# A minibinder for a streptococcal flagellar hook-associated protein

Our target is a flagellar hook-associated protein from Streptococcus.

Target sequence: MNKEKKLDELREKEAGLFLQEERLLREKRLLENQKENFDWYRSEAQTQLWDSFESYPSSRIFFEQLYSEAFHESNIVSESFLDDLDEINLQKRKLEDDLNDIYHERIRINQTEDKVDGN

Starting binder: GAEEKDLEQLLELFAVGIDYFRLQRIHKDAKDPEKRAKVAELIEEAAADFIEAQKLAKELIAASSPEEAAEIIEKSEKVVASFKKKLEELD

Computed backbone of the complex, before any changes:
Amino acid sequence: MNKEKKLDELREKEAGLFLQEERLLREKRLLENQKENFDWYRSEAQTQLWDSFESYPSSRIFFEQLYSEAFHESNIVSESFLDDLDEINLQKRKLEDDLNDIYHERIRINQTEDKVDGN
Amino acid sequence: GAEEKDLEQLLELFAVGIDYFRLQRIHKDAKDPEKRAKVAELIEEAAADFIEAQKLAKELIAASSPEEAAEIIEKSEKVVASFKKKLEELD
């Protein structure tokens, strides 16, 4: 395969990786915003349940059940957000590695051109 | 102590909060893109109901008279009904 055709293939691959990077950044920003909203809603619910323990001590068993359910459900959602962010960060690292591989391959091809042409 | 009616309504308001968290979990677990989009829309529409439910729960706890509590319960019944109607769209 001639050198110019190889460099064109690398440029096409690099362009695809930049498009993936742009989509990944948008996905990360959206997920971070969703997590911030969820954390705020979770905090509000915890505050209300805390206030209820003091206001209705004779009904404590019902509020403990609601607190346990809210804690369980919100923990599952929180863990899912953290897992999703970890996956995005993993994809970002792989993308950065792929871009770095393209950079090094471009250097290798140019060095080969210099040696072949100039003897 | 709270009246039995006050306690029942307060528990319903907290159930709104728990069901709102469940709605978000359903969204995170959904694999069908059409269902994910519908659940995301419901989460956005129900956010106001969730916020109002938390506010009304705080007001009901702090109510100083039966007349004040009755006004809060009337608003709470509307918010709970609004939220439940949105949840029915998933079924």

Every structure and binding outcome here is a prediction, and none has been checked by experiment.

## The two ends of helix 1

We begin with Leu7His, in the binder's first helix, where leucine rests against target Ser59 and Phe63. With the parent, our best design so far, as the point of comparison, the predicted binding outcome is a loss. The mutant cannot be placed reliably on the target, so we have no new contacts to inspect. Perhaps polar histidine is a poorer partner for the phenyl ring. We keep leucine.

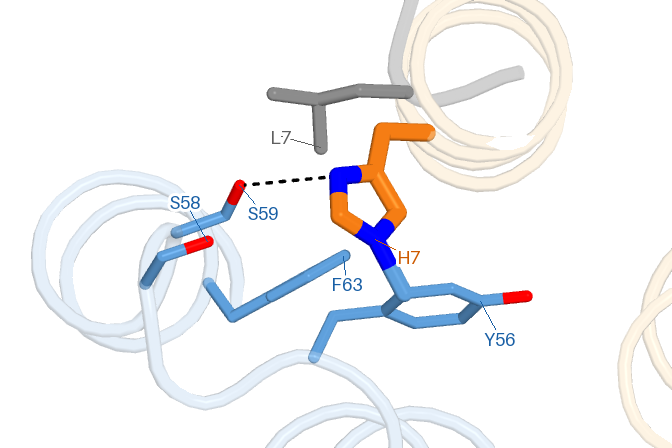
Leu7His near target Tyr56, Ser59 and Phe63, with the old side chain in gray, the new one in orange and target residues in blue. Dashes in these pictures mark polar contacts in a single prediction; only those that persist from model to model count as bonds in the text.

Toward the other end of that helix, Arg25Met replaces an arginine that forms a salt bridge with target Glu73 and leans on Ile76. Against the parent, modelled binding is weaker. Again the bound arrangement is uncertain, but neutral methionine cannot make a salt bridge, which may explain the loss. Arginine stays.

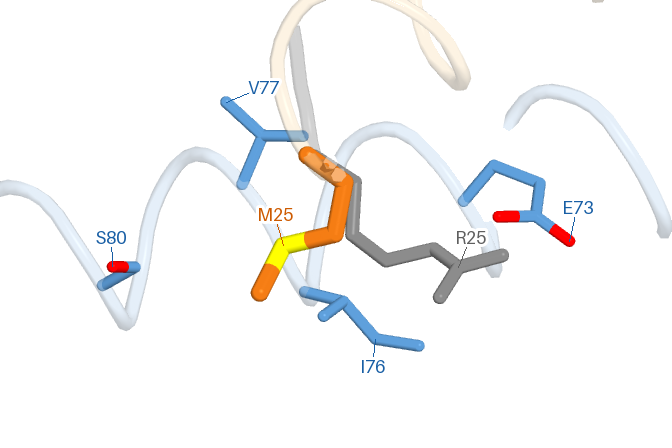
Arg25Met beside target Glu73, Ile76, Val77 and Ser80.

## Around the target's aromatic residues

On helix 2, Phe50Tyr adds a hydroxyl to a ring that touches target Tyr41. We would expect this mutant to bind about as tightly as the parent. Tyrosine keeps the contact and adds a hydrogen bond to the Tyr41 backbone, which may only repay the cost of taking the hydroxyl out of water. The parent stands.

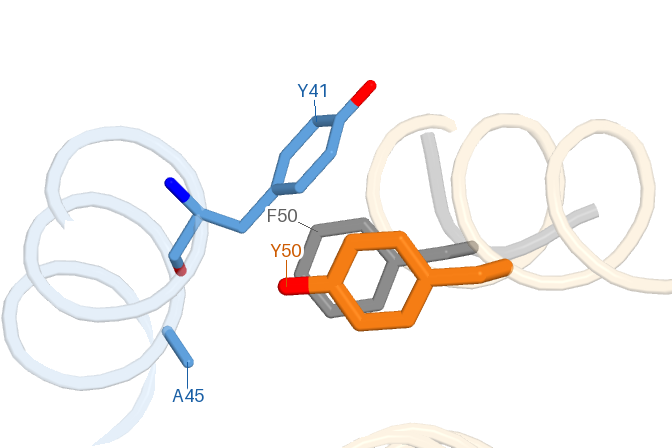
Phe50Tyr with target Tyr41 and Ala45.

Back on helix 1, Leu11Val shortens a side chain nestled among target Phe62, Phe63 and Leu66. Relative to the parent, the computed outcome is a wash. Valine reaches only Leu66, so the aromatic contacts from this position seem dispensable. With nothing gained, we retain leucine.

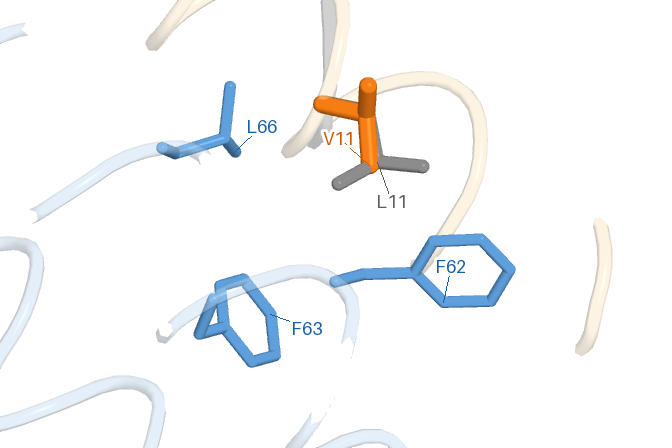
Leu11Val among target Phe62, Phe63 and Leu66.

Now consider Gln24Trp, on helix 1, where glutamine lies against target Phe38 and Val77. Versus the parent, predicted binding is far stronger. Tryptophan keeps both neighbours and also reaches target Gln34, Tyr41 and Phe81. Its broad ring probably covers a largely hydrophobic patch that the smaller, polar glutamine leaves partly bare. This mutant becomes the parent.

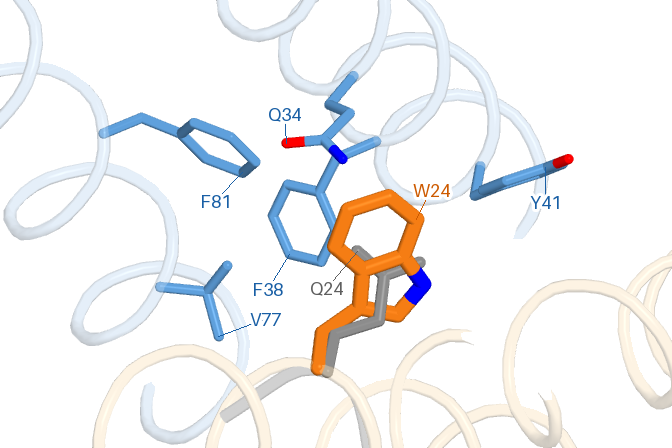
Gln24Trp with target Gln34, Phe38, Tyr41, Val77 and Phe81.

One turn along, we try Lys28Arg. The lysine touches target Ser80 and Phe81 and pairs with the charge of Asp84. We would expect the mutant to bind more tightly than its parent. Arginine preserves those interactions and adds hydrogen bonds to the side chain and backbone of Ser80, a likely benefit of its forked guanidinium group. Binder Phe50 and Gln54 also pick up target Ala45. We carry Arg28 forward alongside Trp24.

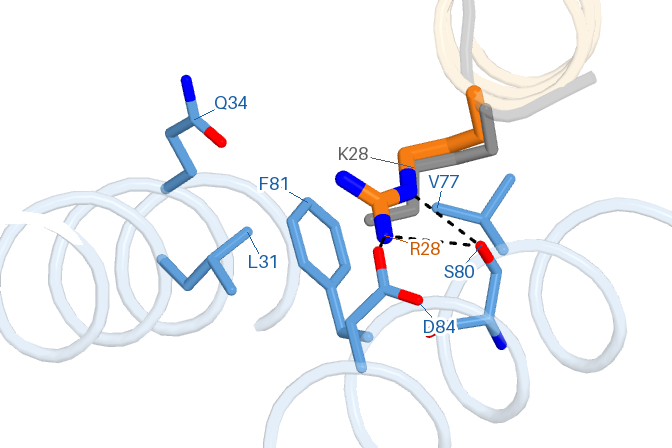
Lys28Arg near target Ser80, Phe81 and Asp84.

Trp24Ile puts a branched aliphatic group in place of the ring spanning target Gln34, Phe38, Tyr41, Val77 and Phe81. Compared with the parent, the predicted outcome is a large loss. Isoleucine reaches just Phe38 and Val77, as glutamine does, and binder Phe50 and Gln54 let go of target Ala45. Being hydrophobic is apparently not enough without tryptophan's breadth, so tryptophan stays.

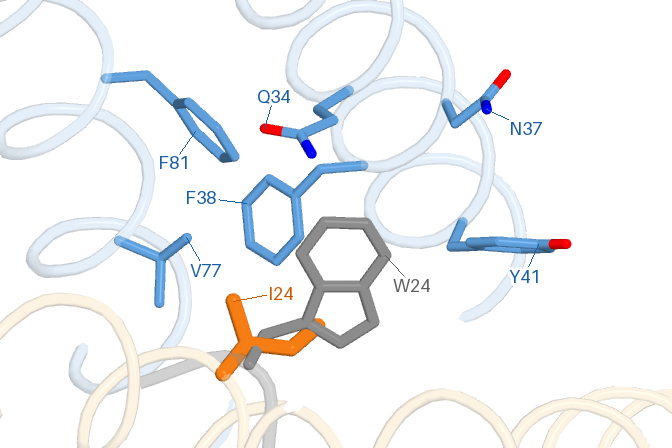
Trp24Ile with target Gln34, Phe38, Tyr41, Val77 and Phe81.

## The middle of the interface

Lys58Phe changes a helix 2 lysine that only grazes target Gln48 in the current parent. Against that parent, computed binding is weaker. Yet the new residue settles against Gln48 and makes a backbone hydrogen bond with it. These contacts do not explain the loss, and we keep lysine.

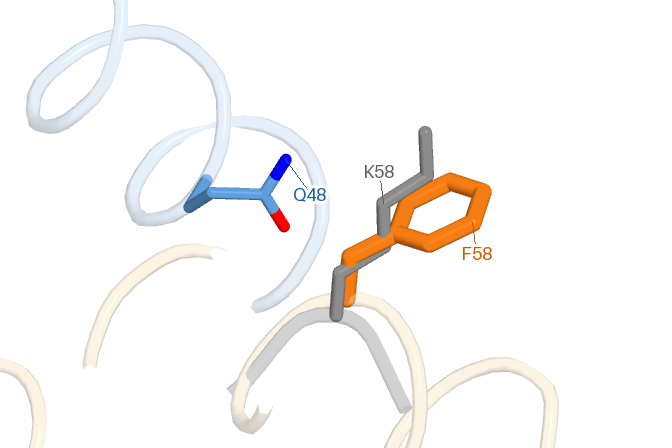
Lys58Phe beside target Gln48.

Phe21Leu removes a helix 1 ring surrounded by target Phe38, Tyr41, Arg42, Ala45, Ala70 and Ser74. We would expect binding about as tight as the parent's. Leucine holds only Phe38, Tyr41 and Arg42, while contacts elsewhere shift both ways: binder Leu7 gains target Tyr56, for example, and binder Leu11 loses target Leu66. The helix may adjust enough to compensate. We stay with phenylalanine.

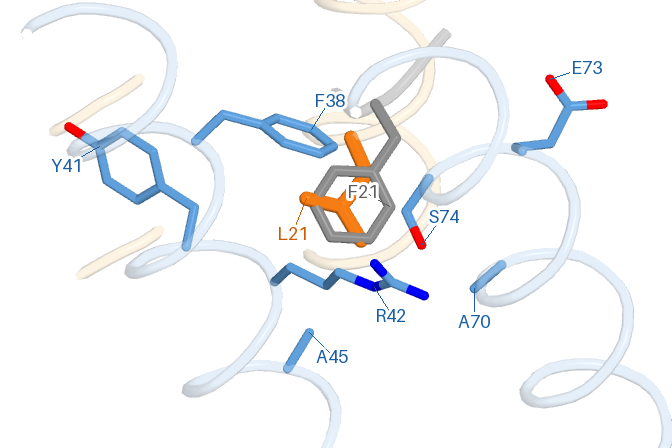
Phe21Leu amid target Phe38, Tyr41, Arg42, Ala45, Ala70 and Ser74.

## Along the target's acidic stretch

Arg28Asp reverses the charge of the binder residue that hydrogen-bonds to target Ser80, touches Phe81 and pairs with Asp84. With the parent as reference, the modelled outcome is a large loss. Aspartate still touches Ser80 and bonds to its side chain, but the other interactions disappear. It is probably too short, and Asp84 may repel it. Arginine remains.

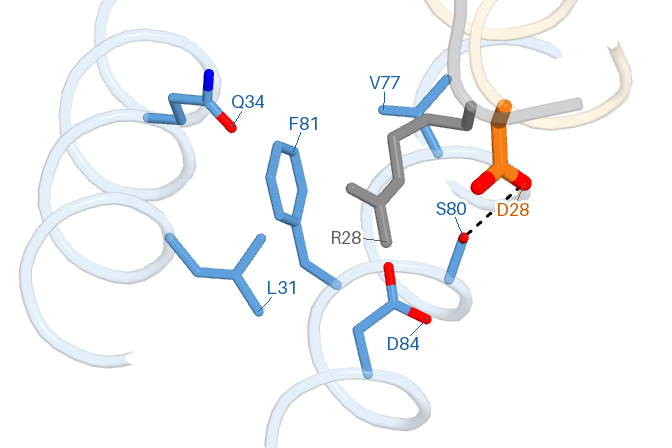
Arg28Asp near target Ser80, Phe81 and Asp84.

Next door, Asp29Gln neutralizes a binder residue with no consistent target contact. Mutant and parent are roughly equivalent in predicted binding. Glutamine merely brushes target Ile76, suggesting that this position is too peripheral to matter much. We leave the mutation behind.

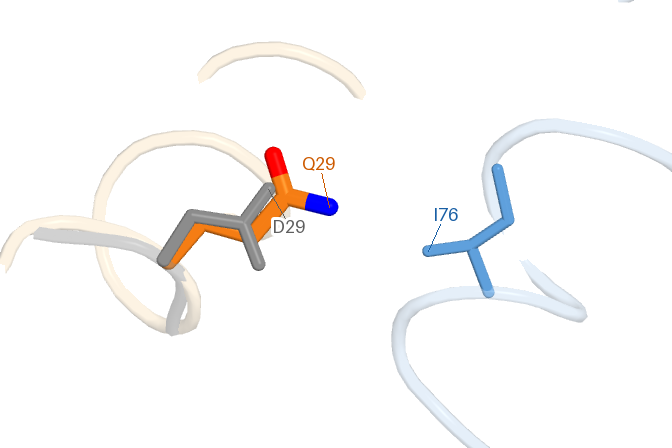
Asp29Gln beside target Ile76.

Ile18Arg brings a charge to the middle of helix 1, where isoleucine meets target Leu66, Glu69 and Ala70. We would expect this mutant to hold the target about as tightly as the parent does. Arginine retains those neighbours and adds a salt bridge to Glu69, but the cost of ordering and dehydrating it may cancel the benefit. Isoleucine stays.

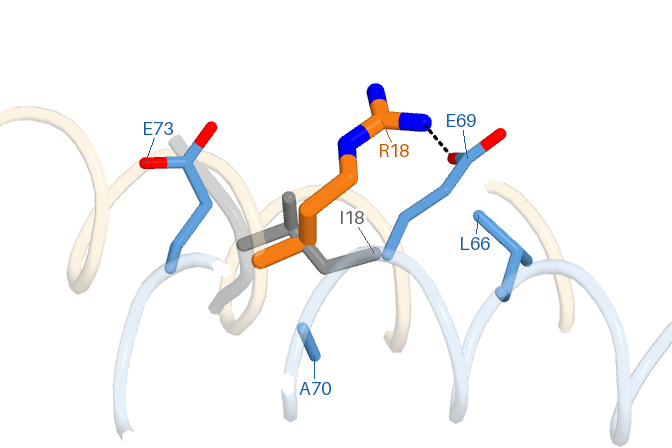
Ile18Arg with target Leu66, Glu69, Ala70 and Glu73.

With Arg25Glu, we return to the binder arginine that pairs with target Glu73 and lies against Ile76. Set beside the parent, the predicted outcome is a large loss. Glutamate still touches Ile76 but puts a negative charge near Glu73, presumably turning attraction into repulsion. Binder Leu11 and Ile18 also shed hydrophobic contacts. The parent is unchanged.

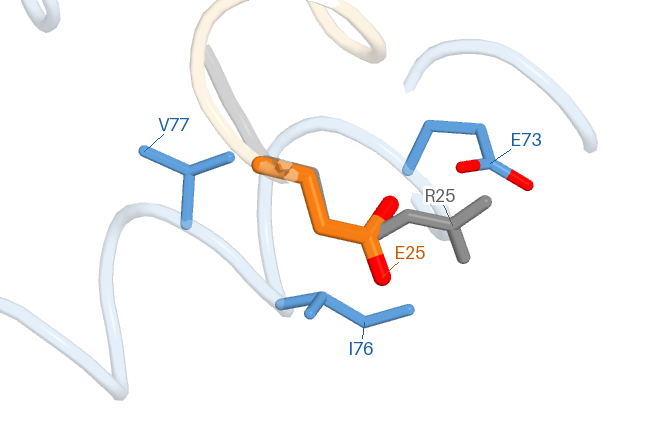
Arg25Glu near target Glu73, Ile76 and Val77.

What about Arg25Trp, which offers the same target neighbours a large ring? Versus the parent, computed binding is far weaker. Tryptophan touches both Glu73 and Ile76 but forms no salt bridge. Taken together, methionine, glutamate and tryptophan suggest that positive charge is what counts here, and we keep arginine.

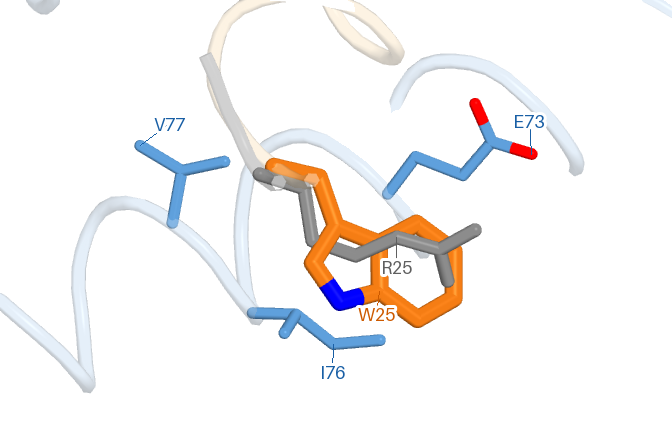
Arg25Trp near target Glu73, Ile76 and Val77.

## The groove and its rim

Phe14Leu alters a helix 1 residue lodged between the target's helices, against Gln48, Leu49, Ser52, Phe63 and Leu66. We would expect the mutant to bind more tightly than the parent. Leucine keeps all those neighbours but Ser52. Meanwhile, binder Leu10, Phe50 and Ala57 gain target Phe63, Glu44 and Gln48 respectively, although binder Ile51 loses target Tyr41. The smaller side chain may let both binder helices settle more comfortably. This is our new parent.

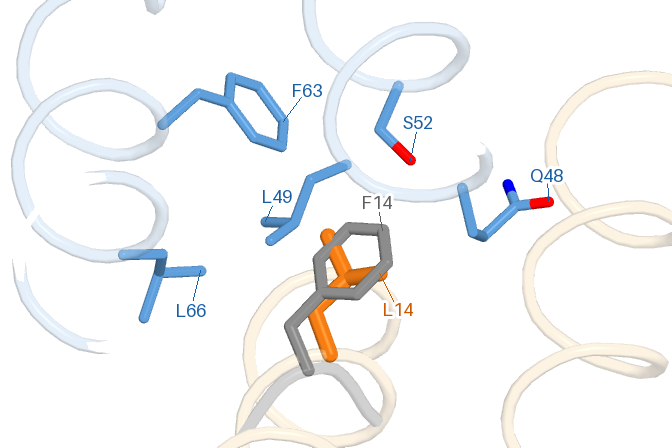
Phe14Leu among target Gln48, Leu49, Ser52, Phe63 and Leu66.

On this background we revisit Arg28Asp, again replacing the arginine that engages target Ser80, Phe81 and Asp84. Relative to the new parent, the predicted outcome is a loss. Aspartate now only rests against Ser80, with no hydrogen bond. Short reach and negative charge remain the likely reasons, and arginine stays.

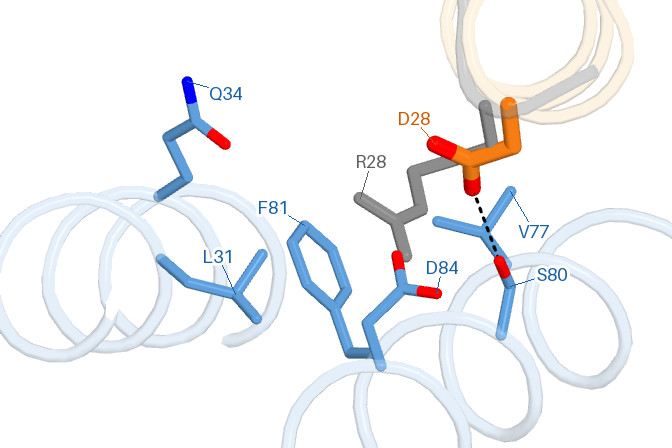
Arg28Asp in the Leu14 binder, near target Ser80, Phe81 and Asp84.

## The interface as a whole

The best design is Phe14Leu + Gln24Trp + Lys28Arg. Its interface is modelled with confidence, and its predicted binding is far better than that of the starting binder.

Final sequence: GAEEKDLEQLLELLAVGIDYFRLWRIHRDAKDPEKRAKVAELIEEAAADFIEAQKLAKELIAASSPEEAAEIIEKSEKVVASFKKKLEELD

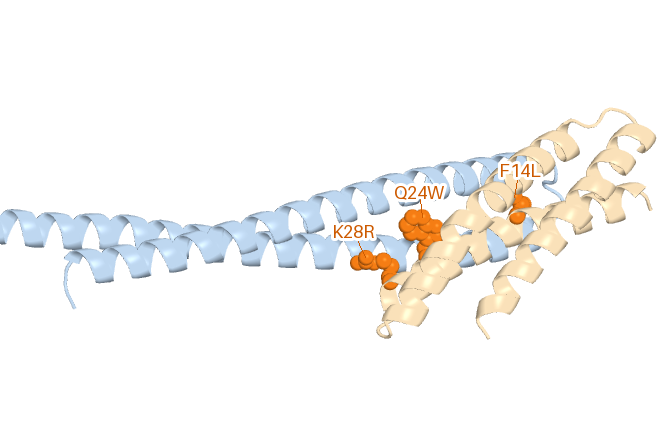
The final complex, with the target in pale blue, the binder in pale orange and side chains that differ from the start as orange spheres.

So what does this target want? The predictions favor a binder whose first helix carries most of the interface. At position 24 they prefer a broad tryptophan, covering the patch around target Phe38, Tyr41 and Phe81. At position 14 they prefer leucine to the bulkier phenylalanine, and at position 7 leucine to histidine. Positions 11 and 21 tolerate smaller hydrophobic residues.

Along the acidic stretch, they favor binder Arg25 opposite target Glu73, and binder Arg28 reaching target Ser80 and Asp84. An extra salt bridge from position 18 or hydrogen bond from position 50 brings no clear predicted gain. The changes they warn against are shrinking position 24, removing the positive charge at 25, making 28 acidic and putting phenylalanine at 58.